Scientist: The target is a bacterial DUF1499 domain-containing protein, with this sequence: MCDTMTLWRNFLFVVFLTLPVAAPGAESEHMTKRFAPCPDSPNCVSSDATDPAHYTAPFALIIPARQAWPLVREAMKEIPRTEITNDTDFYLRAECTSLVFRFVDDLELELRAGDGIIAVRSASRTGYSDFGVNRRRVERLREALRSRGVVK

The starting design is a 90-residue minibinder: MKEIEAEGNAFLAEQEELVEEFVAAGVTEEHKEIMYDNKRFVFNGLVKKIKAEYGKGTKEEKKNVKKLLKKFEKKLDEFIKILNEAQAAQ

Here is the predicted structure of the unmutated complex.
């Protein structure tokens, strides 16, 4: 007795190839710089910089961003000879003027609440070397915020 | 070139006197701010004058100016070290 195998039961499956449907706005996020890049001169530090000469760490928040931002604003005002020129819920910019010769440096802070940080840039408007003035300013602000329990 | 060197030496002499005054008075953070500000002024001022001179300078003059700038930068750094050491000893 020969049983005929039903090879015809091996029907052509209509395979619906479901390709992933690209949803509107499904494009991947990409890293973008928020601050202007530092120039080649050493009178600039930024938390967005990738090279060690210009890099400074962002401020790492240890309290909620809403509570932190007013305290950050107040600490920025306490930096000697500093005038805030732009103040929003997410961005602070100030002009920092030197004691004797009135060199102007720009200090920028950006609240990046999703990352739990405040990004920082401090840069001179003129000249080549600041002899570490911009880096020292950022570190003094970090210490002032750390002493208030705002940042690490 | 001789004028740039003479100007730089006169400034260094003024800064040396100022350093002596700050040390005698007891070094403060404001004193160090003054010295950093003076470093920015002198060095960047000399760099600016050198750039203006390049249209007139020979290759040898440019080389001598570079040596001069390194000398001034080194002297300015020494003044800050003196203040830091004096402050630490207070």
């Amino acid at each position: 007795m020969c049983d005929t195998m039903t090879l015809w039961r091996n029907f052509l499956f209509v395979v619906f190839l479901t390709l992933p449907v690209a949803a509107p706005g499904a494009e991947s996020e990409h890293m973008t710089k928020r601050f202007a890049p530092c120039p080649d001169s050493p009178n600039c530090v930024s938390s967005d910089a990738t090279d060690p000469a210009h890099y400074t760490a962002p401020f790492a928040l240890i309290i909620p961003a809403r509570q932190a931002w007013p305290l950050v604003r107040e600490a920025m005002k306490e930096i000697p000879r500093t005038e805030i020129t732009n103040d929003t819920d997410f961005y602070l910019r100030a002009e920092c003027t030197s004691l004797v010769f009135r060199f102007v440096d720009d200090l920028e802070l950006e609240l990046r609440a999703g990352d739990g940080i405040i990004a920082v840039r401090s840069a001179s408007r003129t000249g080549y070397s600041d002899f570490g003035v911009n880096r020292r300013r950022v570190e003094r602000l970090r210490e002032a915020l750390r002493s208030r329990g705002v940042v690490k | 070139m001789k004028e740039i060197e003479a100007e730089g030496n006169a400034f260094l002499a003024e800064q040396e006197e100022l350093v002596e005054e700050f040390v005698a008075a007891g070094v403060t953070e404001e004193h160090k701010e003054i010295m950093y500000d003076n470093k920015r002024f002198v060095f960047n001022g000399l760099v600016k004058k050198i750039k203006a001179e390049y249209g007139k300078g020979t290759k040898e003059e440019k080389k001598n100016v570079k040596k001069l700038l390194k000398k001034f930068e080194k002297k300015l750094d020494e003044f800050i070290k003196i203040l830091n050491e004096a402050q630490a000893a207070q």

Where do they meet?

Colleague: The structures and the effects of all edits are inferred from computation, not measured. The binder's second helix lies across target loops and strands. Its Asp37 hydrogen-bonds to target Ser98 and the backbone of Val100 and Phe101, while its Ile34 and Phe41 cover nearby hydrophobic side chains. Binder Glu33 and Arg40 form salt bridges with target Arg81 and Asp105, respectively. Further along, binder Asn44 hydrogen-bonds to the backbone of target Tyr128 and Ser129, and binder Lys39, Phe43 and Glu73 meet target Phe131.

Scientist: With that as the parent, what do Asp37Pro and Phe43Val do?

Colleague: The candidate ranks far lower, with no reliable placement on the target. Proline cannot supply Asp37's hydrogen bonds and tends to disrupt helices, while valine has less reach toward target Phe131. Either edit could be responsible.

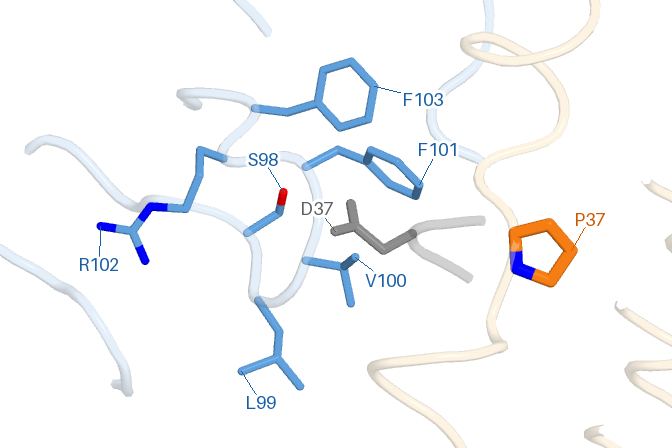
Asp37Pro is overlaid on the parent's pose beside target Ser98 through Phe103, with the old side chain gray, the new one orange and target residues blue. Here and below, any dashes link polar atoms that lie close in one sampled model; only those that persist from model to model count as bonds in the text.

Scientist: What about Tyr36Leu with Arg40Lys?

Colleague: Predicted binding is sharply reduced, and the binding mode is uncertain. In the parent, Tyr36 rests against target Arg136, and Arg40 links target Asp105 and Ser124 while touching Phe103 and Asp130. Lysine keeps the charge but may not reproduce that network, and leucine gives up an aromatic face suited to arginine.

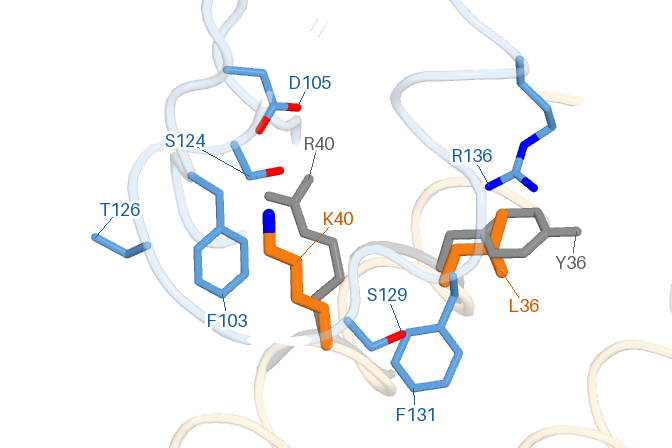
Arg40Lys and Tyr36Leu are overlaid on the parent's pose near target Phe103, Asp105, Ser124 and Arg136.

Scientist: And Asn9Glu, in the first helix, with Glu33Asp?

Colleague: The calculation strongly disfavors them and finds no convincing complex. Asn9 has no lasting target contact, so suspicion falls on position 33, where the shorter aspartate may not reach target Arg81. The pair does not isolate that effect.

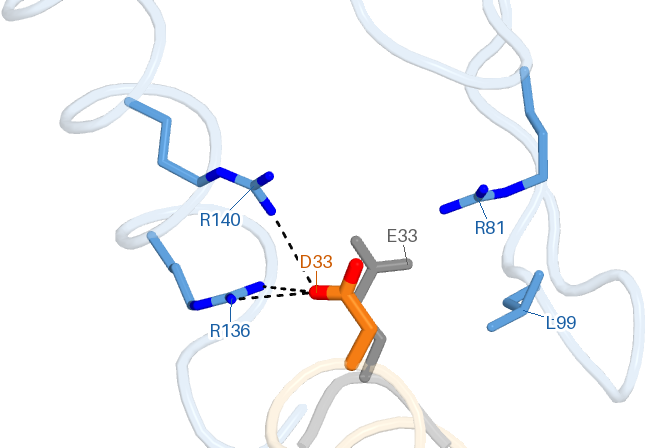
Glu33Asp appears with target Arg81, Leu99, Arg136 and Arg140.

Scientist: How do Tyr36Phe and Arg40Gln fare?

Colleague: They rank far below the parent, without a dependable pose. Phenylalanine preserves the ring at 36, but neutral glutamine cannot form Arg40's salt bridge to target Asp105. That loss is a plausible cause, although the missing tyrosine hydroxyl could contribute.

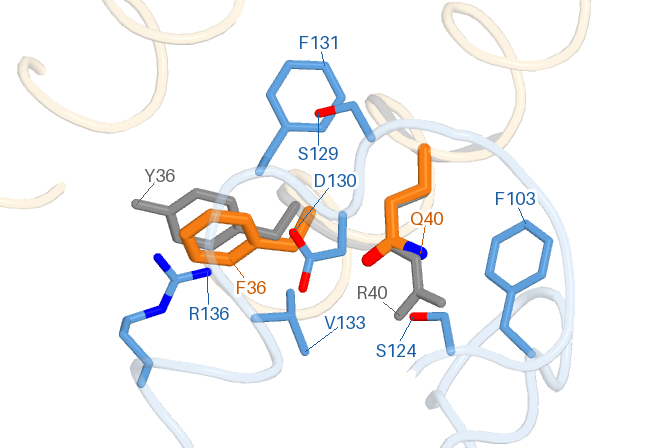
Arg40Gln and Tyr36Phe are shown near target Phe103, Ser124, Asp130 and Arg136.

Scientist: Suppose the edits are Glu33Tyr and Phe41Met.

Colleague: This is expected to be a much weaker binder, and its placement is unresolved. Tyrosine removes the charge that pairs with target Arg81. Flexible methionine replaces a flat ring lying against target Phe101 and Phe103, so both charge pairing and packing may suffer.

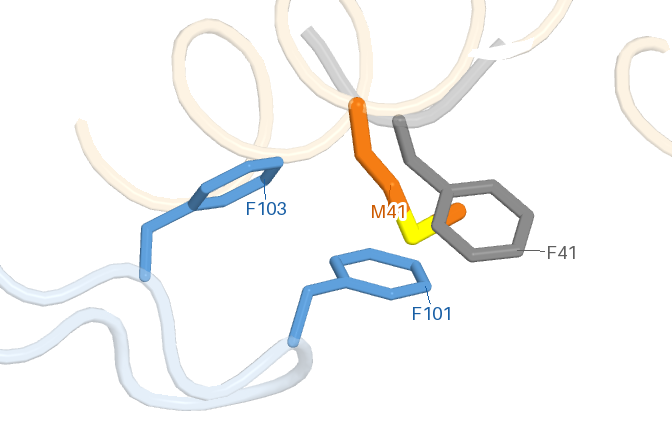
Phe41Met is shown beside target Phe101 and Phe103.

Scientist: What happens with Asn38His and Arg40Lys?

Colleague: Predicted binding falls steeply, leaving no trustworthy arrangement. Asn38 only grazes target Val100 and Phe101, though a larger histidine might crowd them. Arg40Lys recurs here with a different partner, suggesting that positive charge alone cannot substitute for arginine's broad hydrogen-bonding group.

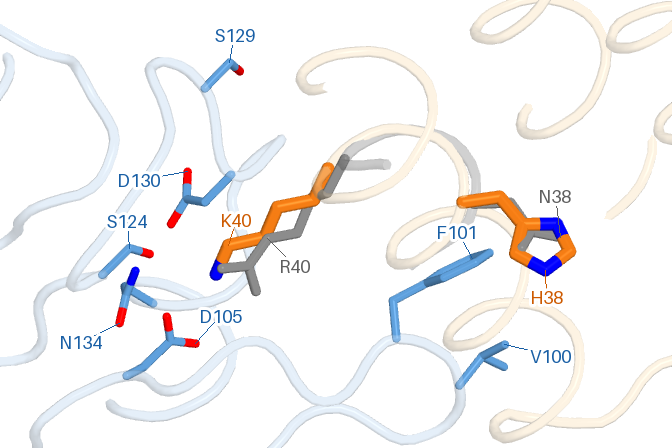
Arg40Lys and Asn38His are overlaid on the parent's pose near target Val100, Phe101, Asp105 and Ser124.

Scientist: And Glu29Ala with Phe41Tyr?

Colleague: The candidate ranks lower. Alanine loses Glu29's marginal contact with target Arg140, while tyrosine still sits against target Phe101 and Phe103. Its hydroxyl may suit that hydrophobic patch poorly, or the lost negative charge may matter. The contacts do not settle it.

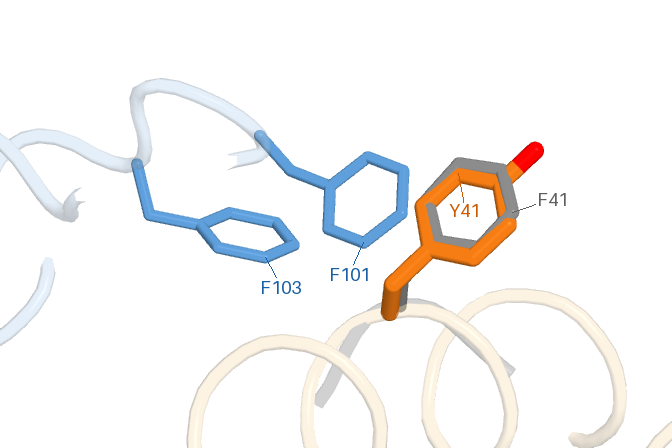
Phe41Tyr appears alongside target Phe101 and Phe103.

Scientist: What comes of Asp37Val and Phe43Leu?

Colleague: They are heavily disfavored, with no clear docking position. Valine is close to aspartate in size, but its side chain cannot hydrogen-bond to target Ser98 or the adjoining backbone. Leucine stays hydrophobic but may fit target Phe131 less well than a ring does.

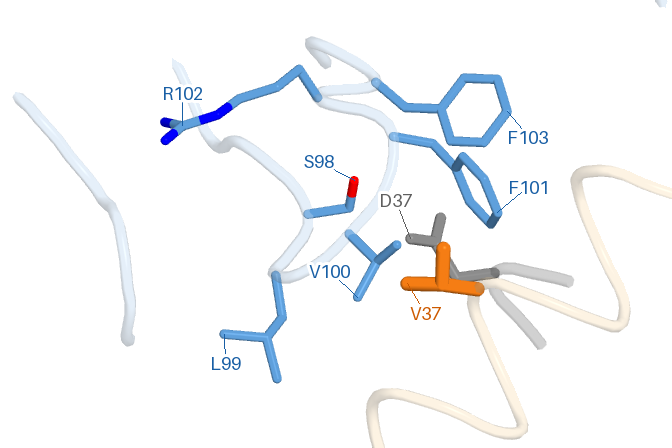
Asp37Val is shown with target Ser98 through Phe103.

Scientist: How about Ile34Arg with Phe41Leu?

Colleague: A much weaker binder is expected, and the new contacts cannot be assigned. Ile34 normally covers target Leu99 and Val100, where a charged arginine is probably unwelcome. Leucine also removes the aromatic partner of target Phe101 and Phe103.

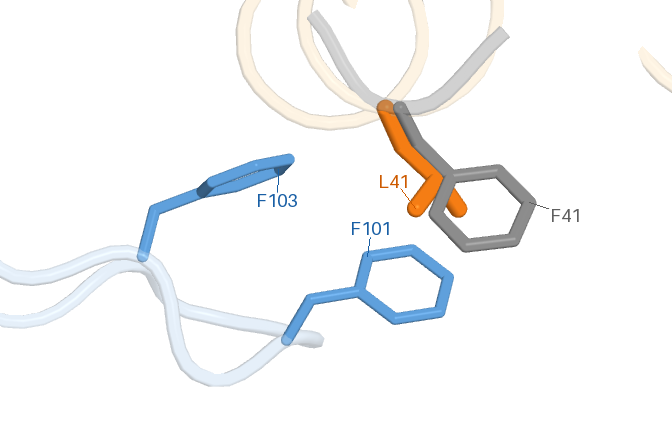
Phe41Leu is drawn with target Phe101 and Phe103.

Scientist: What about Asp37Tyr, together with Glu73His in the third helix?

Colleague: That ranks far lower and yields no credible pose. Tyrosine is probably too bulky for the place where aspartate meets the target backbone. Histidine also changes a neighbor of target Phe131, so the cause may be shared.

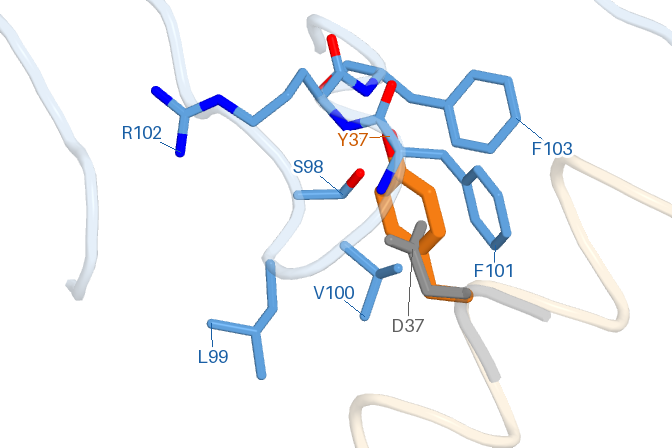
Asp37Tyr is overlaid on the parent's pose beside target Ser98 through Phe103.

Scientist: And Ile34Lys with Asp37Gln?

Colleague: Predicted binding is greatly reduced, and the complex is poorly defined. Glutamine can hydrogen-bond, but it is longer than aspartate and neutral, so it may fit the target loop poorly. Lysine meanwhile puts charge where isoleucine meets target Leu99 and Val100. The starting design remains the parent.

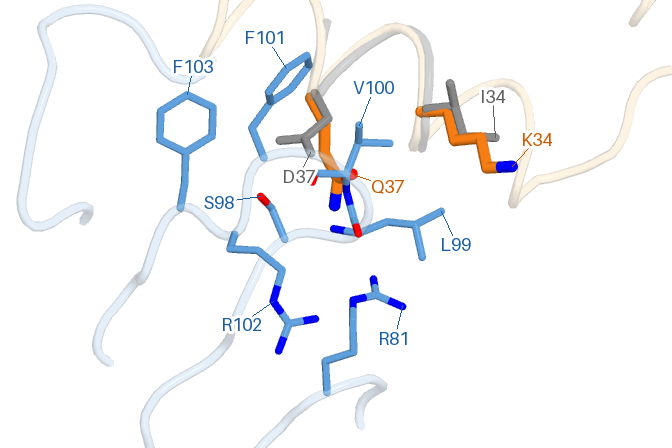
Asp37Gln and Ile34Lys are overlaid on the parent's pose near target Arg81 and Ser98 through Phe103.

Scientist: What do Glu30Arg and Lys39Phe do?

Colleague: This candidate ranks far higher and becomes the parent. Position 30 still touches target Leu99, and 39 still touches Phe131, but the pose shifts and binder Leu76 now reaches Phe131 too. Replacing a charged lysine with an aromatic ring plausibly gives Phe131 a better hydrophobic seat, though neither edit can be credited alone.

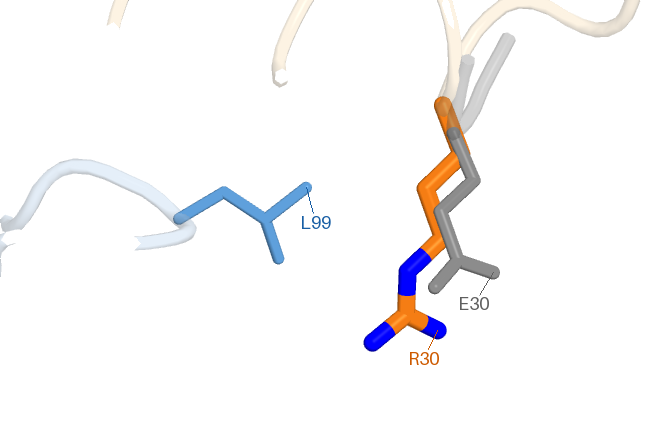
Glu30Arg is shown beside target Leu99, with the old binder overlaid on the new pose.

Scientist: On that parent, how do Glu5Leu and Glu21Ala fare?

Colleague: Predicted binding is essentially unchanged, so neither is kept. Both sit in the first helix and lack a persistent target contact before or after, which may explain why removing their charges matters little.

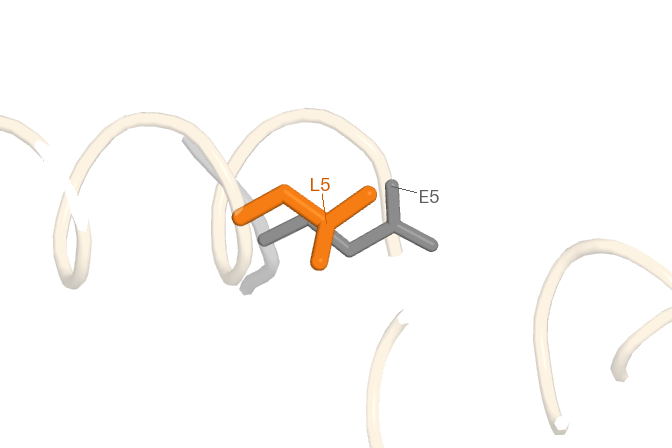
Glu5Leu is shown with no target residue close enough to draw.

Scientist: And Glu5Leu with Glu78Lys?

Colleague: The candidate ranks about level with the parent, which stays. Position 78, in the third helix, does not steadily engage the target with either charge, and position 5 again stays out of the interface.

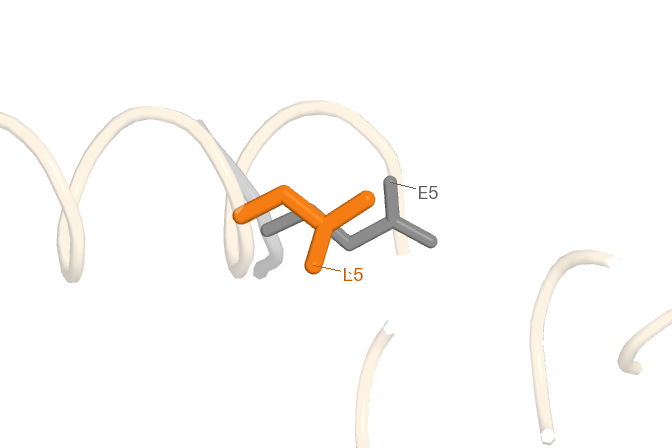
Glu5Leu appears without any target residue in drawing range.

Scientist: What about Met35Ile and Lys67Phe?

Colleague: Predicted binding is improved, and both are carried forward. Neither position, in the second and third helices respectively, holds a target contact before or after. Elsewhere, however, binder Val65 now meets target Tyr128, and binder Leu69 and Phe72 join the packing around Phe131. The edits may act indirectly by adjusting how the helices sit together, but their separate effects are unknown.

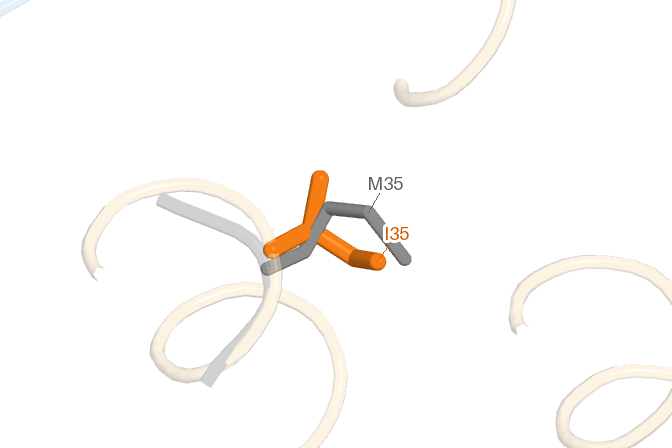
Met35Ile is shown with no target residue near enough to include.

Scientist: Which design ranks highest overall?

Colleague: The one carrying Glu30Arg, Met35Ile, Lys39Phe and Lys67Phe, which ranks far above the start and has a confidently predicted interface: MKEIEAEGNAFLAEQEELVEEFVAAGVTERHKEIIYDNFRFVFNGLVKKIKAEYGKGTKEEKKNVKFLLKKFEKKLDEFIKILNEAQAAQ

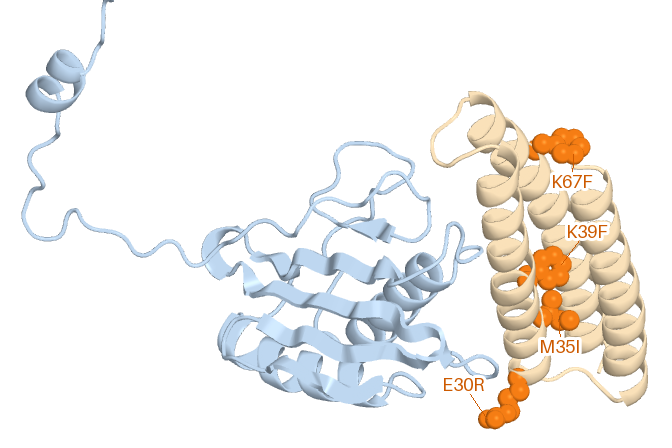
The final complex shows the target in pale blue and the binder in pale orange, with side chains that differ from the start as orange spheres.

Scientist: So what does this target want from a binder?

Colleague: The predictions favor a helix with precise polar anchors: a short, acidic Asp37 for target Ser98 and the adjoining backbone, Arg40 for target Asp105 and Ser124, and Glu33 for target Arg81. Binder Asn44 holds the backbone of target Tyr128 and Ser129, although no edit tests it.

Around those anchors, they favor hydrophobic Ile34 against target Val100, aromatic Phe41 against target Phe101 and Phe103, and Tyr36 beside target Arg136. Both gains coincide with fuller enclosure of target Phe131, which ends up among binder Phe39, Phe43, Leu69, Phe72, Glu73 and Leu76. That suggests offering it mostly aromatic and aliphatic side chains from both helices. Binder Arg30 is less certain as a lesson, since it touches target Leu99 but sits near the like charge of Arg81.

The predictions disfavor candidates that replace Glu33, Asp37 or Arg40, even with similar residues, put positive charge at 34, or alter Phe41. Because the edits all come in pairs, each of these preferences remains an inference.